The surface that the binder covered on the UPF0102 protein NFA_41430, from Nocardia farcinica, ran along a helix bearing arginines and leucines, through a loop containing a tryptophan, and onto a short strand. The binder was a helical miniprotein of 77 residues. All structures and binding effects described here were predicted by computation, and none was measured in an experiment.

The target sequence: MASATILARVGDKQALGAHGEELAARFLRDAGMEIVARNWRCRYGELDLIARDAQTTAFVEVKTRRGLGFGTPAEAVTFTKRQRIRRLALLWLAEQDGPWQQIRFDVVSVLMTPGHRPVIDHLKAVF

The starting binder: SKEKILKEFEEFLKKNGIDPKTVKEVMERTKEFIKSAEKGKLSEESTYKFFSFLDSKLPKKVRKKVKLYVIELIFSN

Modelled complex:
Amino acid sequence: MASATILARVGDKQALGAHGEELAARFLRDAGMEIVARNWRCRYGELDLIARDAQTTAFVEVKTRRGLGFGTPAEAVTFTKRQRIRRLALLWLAEQDGPWQQIRFDVVSVLMTPGHRPVIDHLKAVF
Amino acid sequence: SKEKILKEFEEFLKKNGIDPKTVKEVMERTKEFIKSAEKGKLSEESTYKFFSFLDSKLPKKVRKKVKLYVIELIFSN
């Protein structure tokens, strides 16, 4: 019982995150950005979304949560997480051909409230 | 170890015919960049400037390997 409940909760969180990432990707595409990679993984970790915005490559952290009628959730990417994301972005860039690209680090916040359209907020160049 | 990677990086530059003055400058700027990374002070601007410096100083044939040395140093802690 407890083990099945824990596994179900992990699965629910992953499903919520996957749905939020899909919504974020669609939102960015609708805004004219090109999705270059999703869930890019290496031995050091993973990056949520990598998108091209004109001549800049954006490394996008997606923050998904379920709302209870409140506005956009207040969430910060911790200093340690920011450092990890920066280091992973450098690895991805080093694997690309061509000259070094201009980069930025974005957050997309996805708030899903039952019965309502998702609220998506794209925060550009936030770290 | 970081010291081993730095030594291998410097030897790689020398073996590929990079003049001693450029080798010294590249190694100094790399160490500064790694130090900034360890302090959590990497920015888009400082990163772009550093890697653009590498592209400006080094022939195309070595650029990818040099970038990989720098990344290895970043992750070596």
């Amino acid at each position: 019982m407890a083990s099945a409940t824990i596994l179900a909760r992990v699965g629910d969180k992953q499903a919520l995150g996957a749905h939020g990432e899909e919504l974020a990707a669609r939102f960015l595409r609708d805004a004219g950005m090109e999705i270059v990679a999703r869930n890019w993984r290496c031995r050091y970790g993973e990056l949520d979304l990598i998108a091209r915005d004109a001549q800049t490559t954006a490394f996008v952290e997606v923050k998904t949560r379920r709302g209870l009628g409140f506005g956009t959730p207040a969430e910060a990417v911790t200093f340690t997480k920011r450092q990890r994301i920066r280091r992973l972005a450098l690895l991805w860039l080093a694997e690309q051909d061509g000259p070094w690209q201009q980069i930025r680090f974005d957050v997309v916040s996805v708030l899903m409230t039952p019965g309502h359209r998702p609220v998506i907020d794209h925060l550009k160049a936030v770290f | 170890s970081k010291e081993k990677i730095l030594k291998e990086f410097e030897e790689f530059l020398k073996k590929n015919g990079i003049d001693p003055k450029t080798v010294k400058e590249v190694m100094e700027r790399t160490k500064e960049f790694i130090k900034s990374a360890e302090k959590g002070k990497l920015s888009e601007e400082s990163t772009y400037k550093f890697f653009s410096f590498l592209d400006s100083k080094l022939p195309k044939k070595v650029r990818k390997k040099v970038k990989l040395y720098v990344i290895e140093l970043i992750f070596s802690n």

## Design 1: Glu44Asn

With Glu44Asn, in the binder's third helix, predicted affinity increased greatly. The glutamate had rested against Ile103 and Phe105 on the target's strand. Asparagine stayed against Ile103 and formed hydrogen bonds to its backbone and to target Arg86. An amide can both donate and accept hydrogen bonds, which may have suited this site. The replacement was carried forward.

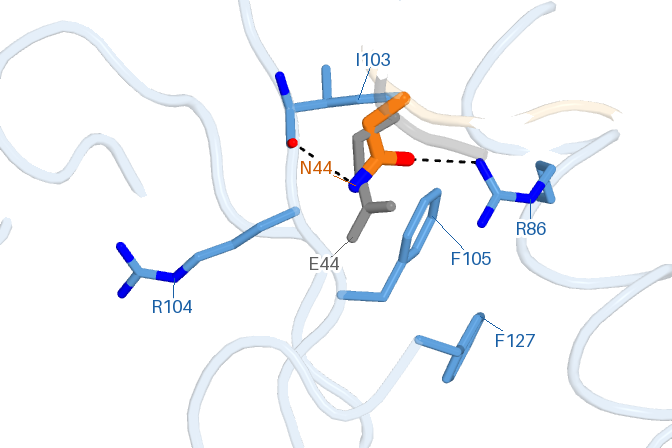
Glu44Asn near target Arg86, Ile103 and Phe105, with the old side chain gray, the new one orange and target residues blue. Throughout, dashed lines are the polar contacts of just the one model drawn; the discussion ignores those that don't recur across predictions.

## Design 2: Tyr48Lys

Tyr48Lys, a turn further along that helix, underperformed in silico and was dropped. Tyrosine had lain across target Trp100, Gln101 and Gln102, whereas lysine reached only Trp100. Binder Lys64 also lost its salt bridge to target Asp97, and binder Lys67 its contact with Trp100. A broad ring probably covered this loop better than a flexible chain.

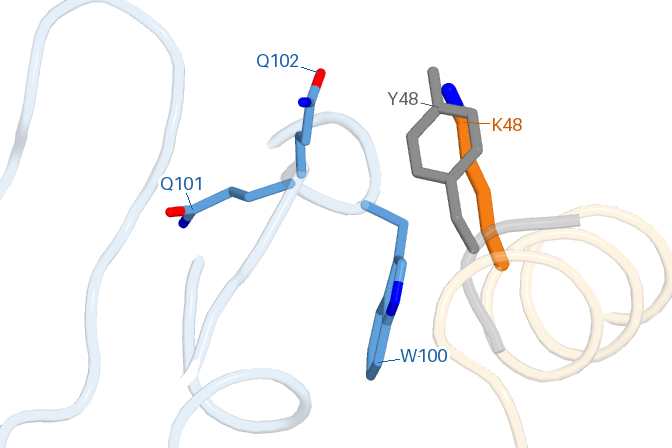
Tyr48Lys beside target Trp100, Gln101 and Gln102.

## Design 3: Lys67Arg

Lys67Arg, in the binder's fourth helix, came out ahead in the prediction and was kept. Like lysine, arginine sat against target Ala94 and Trp100, but it added hydrogen bonds to the backbone of Gln96 and Gly98. Its guanidinium group can engage several carbonyls at once, a plausible source of the gain.

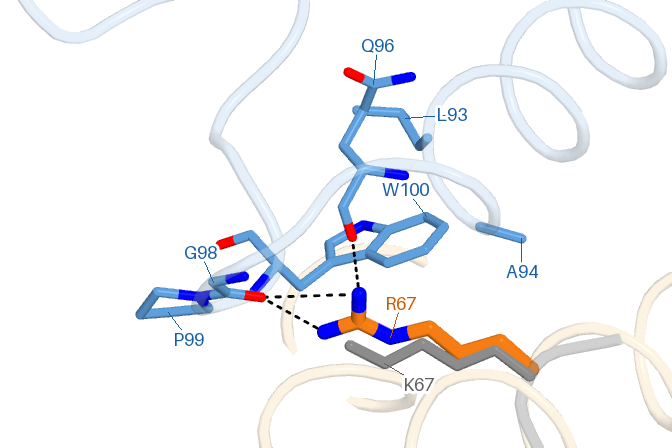
Lys67Arg with target Ala94, Gln96, Gly98 and Trp100.

## Design 4: Phe51Trp

Phe51Trp, in the binder's third helix, was computed to be unfavorable, so phenylalanine stayed. Both rings touched target Trp100, and the contacts did not explain the difference. The larger indole may have fitted less comfortably.

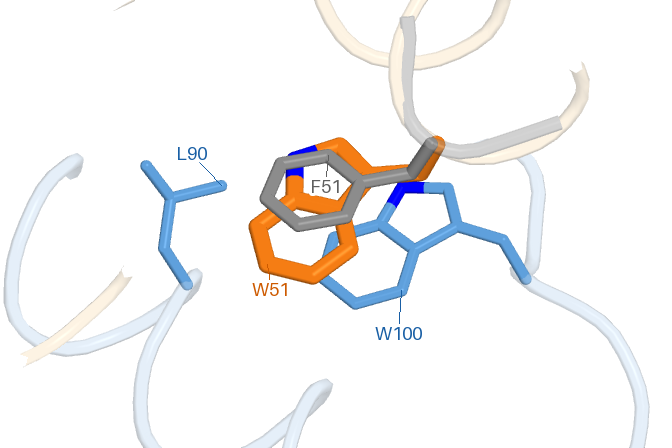
Phe51Trp near target Leu90 and Trp100.

## Design 5: Asp55Phe and Arg63Ala

Pairing Asp55Phe in the third helix with Arg63Ala in the fourth decreased predicted affinity sharply. The aspartate had hydrogen-bonded to the target backbone at Trp100, and the arginine at Gly98. Neither new residue held a lasting contact, and binder Lys64 lost its bond to the backbone of target Glu95. Losing these polar links probably hurt, although the design could not apportion the blame. Neither replacement was kept.

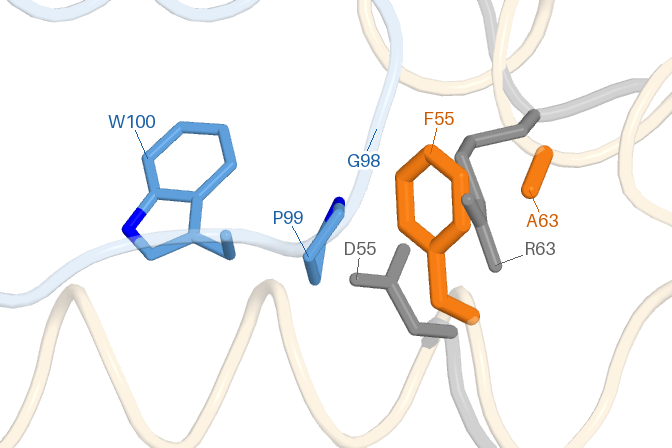
Asp55Phe and Arg63Ala beside target Gly98, Pro99 and Trp100.

## Design 6: Asn44Glu and Arg63Leu

Asn44Glu with Arg63Leu was inferior by the score to the best design so far and was set aside. Glutamate formed a salt bridge with target Arg86 but gave up the asparagine's backbone hydrogen bonds, which by then reached target Phe127 as well as Ile103. Leucine lost the bond to target Gly98, and binder Lys64 again let go of target Glu95. The result agreed with the earlier preference for asparagine, despite glutamate's complementary charge.

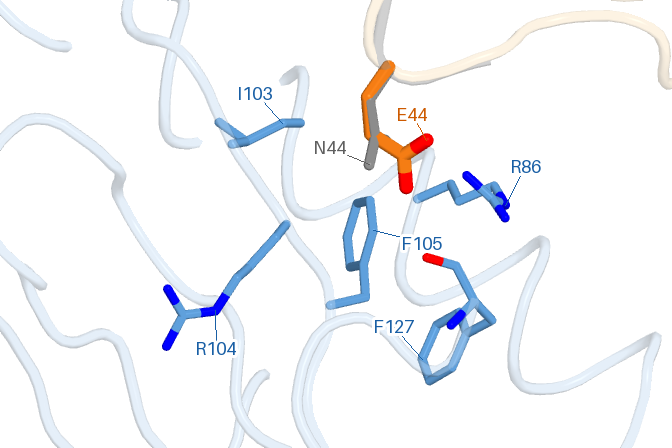
Asn44Glu among target Arg86, Ile103, Phe105 and Phe127.

## Design 7: Arg67Met

Arg67Met came out behind in the prediction, and arginine remained. Methionine lay against target Leu93 and Ala94, without the Trp100 contact or the backbone bonds to Gln96 and Gly98. Binder Arg63 picked up a bond to Gln96, but binder Thr47 and Lys64 lost contacts. Methionine's nonpolar contact apparently did not make up for these losses.

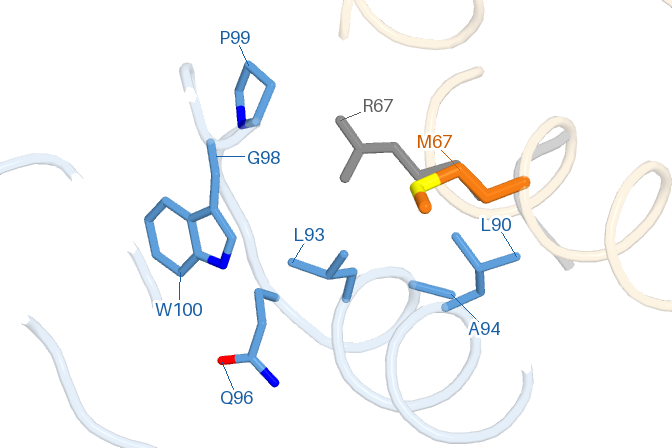
Arg67Met near target Leu93, Ala94, Gln96, Gly98 and Trp100.

## Design 8: Asp55Asn and Lys64Arg

Asp55Asn together with Lys64Arg, in the fourth helix, underperformed by a wide margin in silico and was discarded. Asparagine only grazed target Pro99 and Trp100, losing the aspartate's backbone hydrogen bond. Arginine kept the bond to target Glu95 but lost lysine's contact and salt bridge with Asp97. This design and design 5 both removed Asp55, which suggested that its carboxylate mattered, although neither changed it alone.

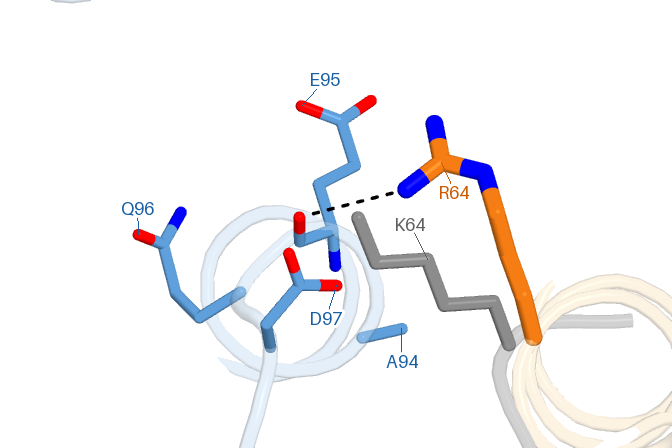
Lys64Arg beside target Glu95, Gln96 and Asp97.

## Design 9: Arg63Leu

Arg63Leu alone left predicted affinity about the same and was not adopted. The bond to the backbone of target Gly98 disappeared, as did binder Thr47's contact with target Trp100. Both therefore seemed dispensable, pointing to Asn44Glu as the likelier cause of the setback in design 6.

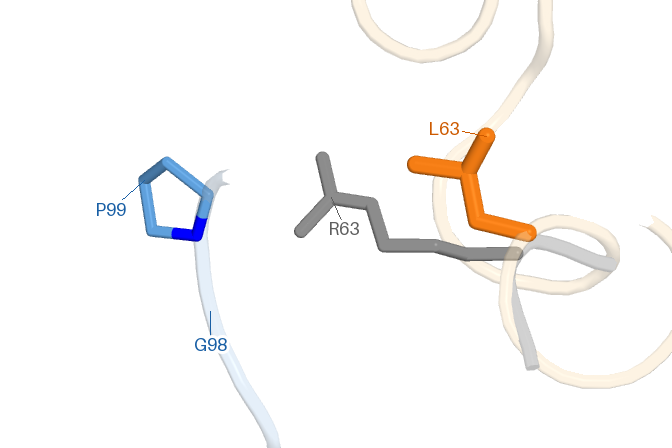
Arg63Leu near target Gly98 and Pro99.

## Design 10: Phe33Val and Val62Ala

Phe33Val in the second helix, combined with Val62Ala in the fourth, outperformed the best design so far in silico, and both were carried forward. Neither position had a persistent target contact before or after. Elsewhere, binder Thr47 moved from target Trp100 to Leu90, binder Arg67 gained a bond to the backbone of target Leu93, and binder Phe75 reached target Arg86. Binder Lys64 lost its links to target Glu95 and Asp97. The smaller side chains may have let the helices settle differently, but neither could be credited separately.

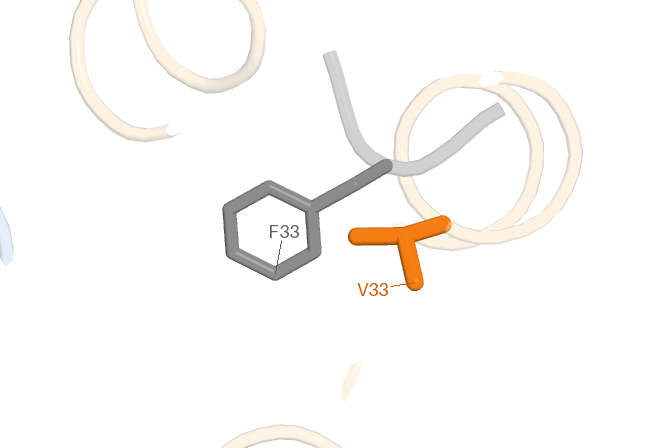
Phe33Val, with no target residue close enough to be drawn.

## Design 11: Phe51Leu

Phe51Leu was computed to be strongly unfavorable and was rejected. Leucine still touched target Trp100, while binder Asn44 lost contact with target Ile103, a small change for so large an effect. Since tryptophan had also fallen behind, the site appeared to prefer an aromatic ring of phenylalanine's size.

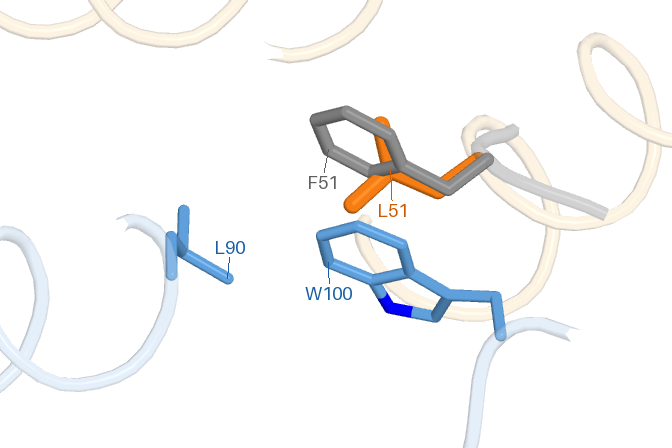
Phe51Leu with target Leu90 and Trp100.

## Design 12: Arg67Tyr

Arg67Tyr came out about level in the prediction, so arginine was retained. Tyrosine preserved the contacts with target Ala94 and Trp100 but none of the backbone hydrogen bonds. Binder Phe51 gained contact with target Leu90, and binder Arg63 lost its bond to target Gly98. Arginine's bonds were thus not essential, perhaps because an aromatic face against the tryptophan could compensate.

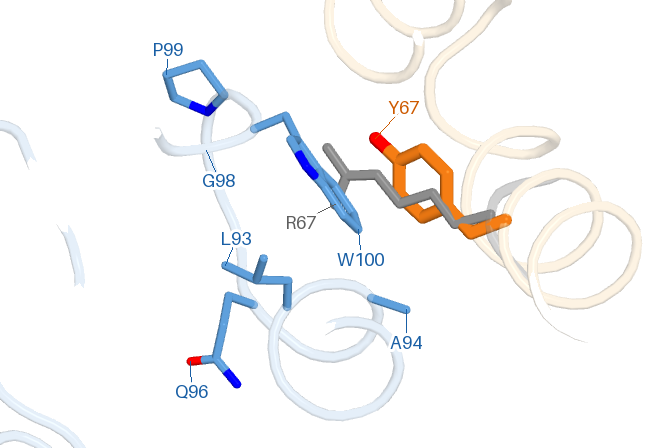
Arg67Tyr among target Leu93, Ala94, Gln96, Gly98 and Trp100.

## Design 13: Tyr48Phe

Tyr48Phe was computed to be roughly neutral, and tyrosine stayed. Phenylalanine covered the same target residues, Trp100, Gln101 and Gln102. Together with the lysine result, this suggested that the ring did the work and the hydroxyl added little.

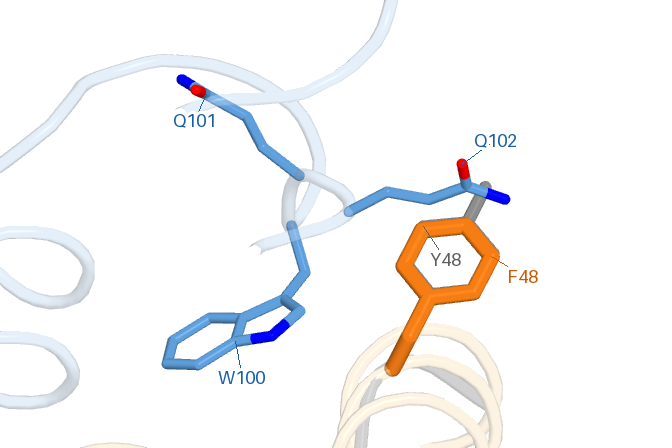
Tyr48Phe beside target Trp100, Gln101 and Gln102.

## Design 14: Asn44Met and Phe75Glu

With Asn44Met and the fourth-helix replacement Phe75Glu, predicted affinity decreased, and neither was kept. Methionine remained against target Ile103 and Phe105 but lost the backbone bond to Phe127. Glutamate touched target Arg87 and Leu90, as phenylalanine had, but no longer Arg86, and it formed no salt bridge. Binder Thr47 also left Leu90. The missing amide, the missing ring or both could have been responsible.

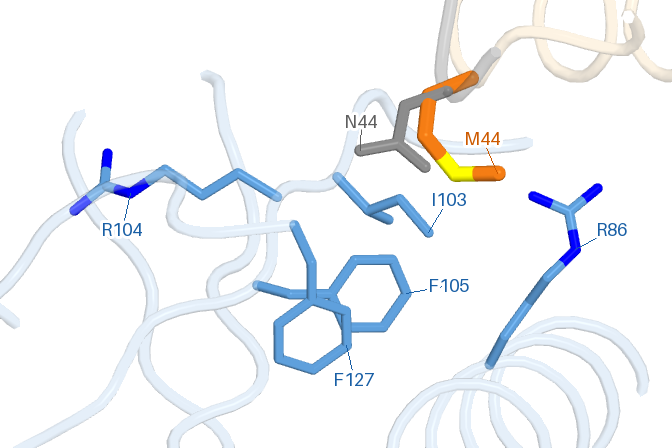
Asn44Met near target Ile103, Phe105 and Phe127.

## Design 15: Arg67Ile

Arg67Ile was inferior by the score and was dropped. Isoleucine touched target Ala94 and Trp100 but could not reproduce the bonds to Leu93, Gln96 and Gly98. Binder Phe51 gained contact with target Leu90 as binder Thr47 lost it, and binder Arg63 bonded to Gln96. Like methionine, isoleucine offered neither hydrogen bonds nor a flat face, which may explain why both trailed where tyrosine did not.

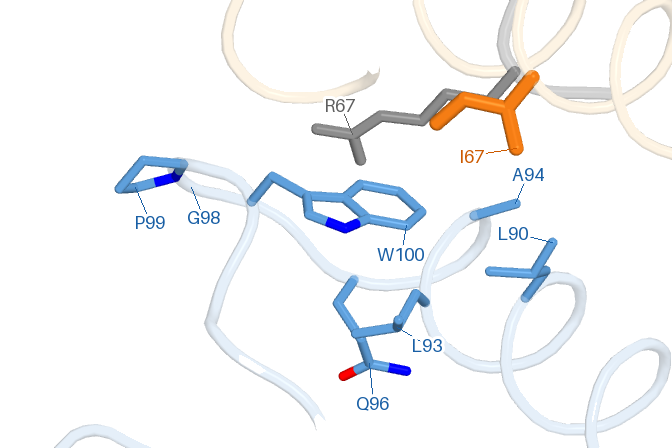
Arg67Ile with target Leu93, Ala94, Gln96, Gly98 and Trp100.

## Design 16: Arg63Leu

Arg63Leu, now alongside Val33 and Ala62, again made little difference to predicted affinity and was not adopted. Leucine gave up the bond to target Gly98, and binder Arg67 lost its bond to target Leu93, so neither appeared to contribute much.

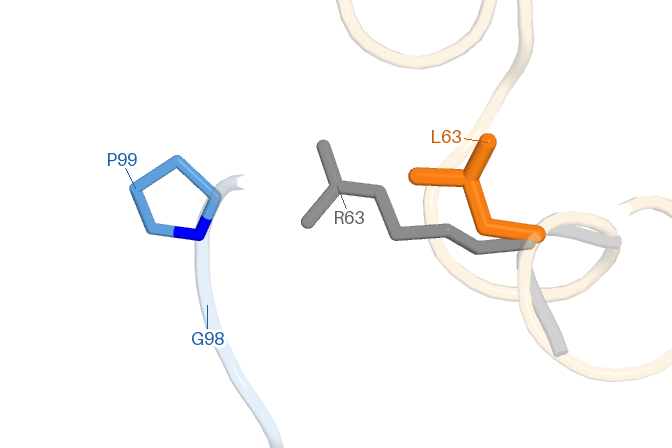
Arg63Leu beside target Gly98 and Pro99.

## What the predictions favored

The best design overall was design 10, carrying Phe33Val, Glu44Asn, Val62Ala and Lys67Arg. It came out far ahead of the start in the prediction, with a confidently modelled interface.

Its sequence: SKEKILKEFEEFLKKNGIDPKTVKEVMERTKEVIKSAEKGKLSNESTYKFFSFLDSKLPKKARKKVRLYVIELIFSN

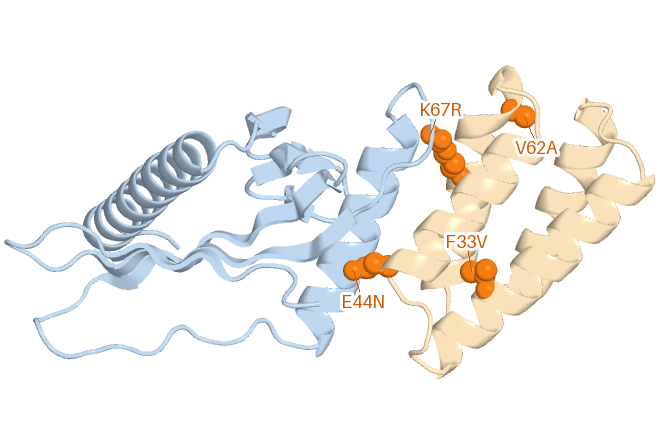
The whole final complex, with the target pale blue, the binder pale orange and side chains that differ from the start as orange spheres.

Around target Trp100, the predictions favored an aromatic ring at binder position 48, phenylalanine at 51, and arginine or tyrosine at 67. They preferred asparagine at 44, beside the target's strand, and probably aspartate at 55, both bonding to target backbone. Binder Thr47, Ile71 and Phe75 covered the target's helix around Leu90, although none was varied alone. Smaller residues at 33 and 62 helped as a pair, and 63 tolerated leucine.

The predictions argued against glutamate at binder position 44, lysine at 48, leucine or tryptophan at 51, and methionine or isoleucine at 67. On the weaker evidence of paired replacements, they also favored leaving Asp55 and Phe75 in place.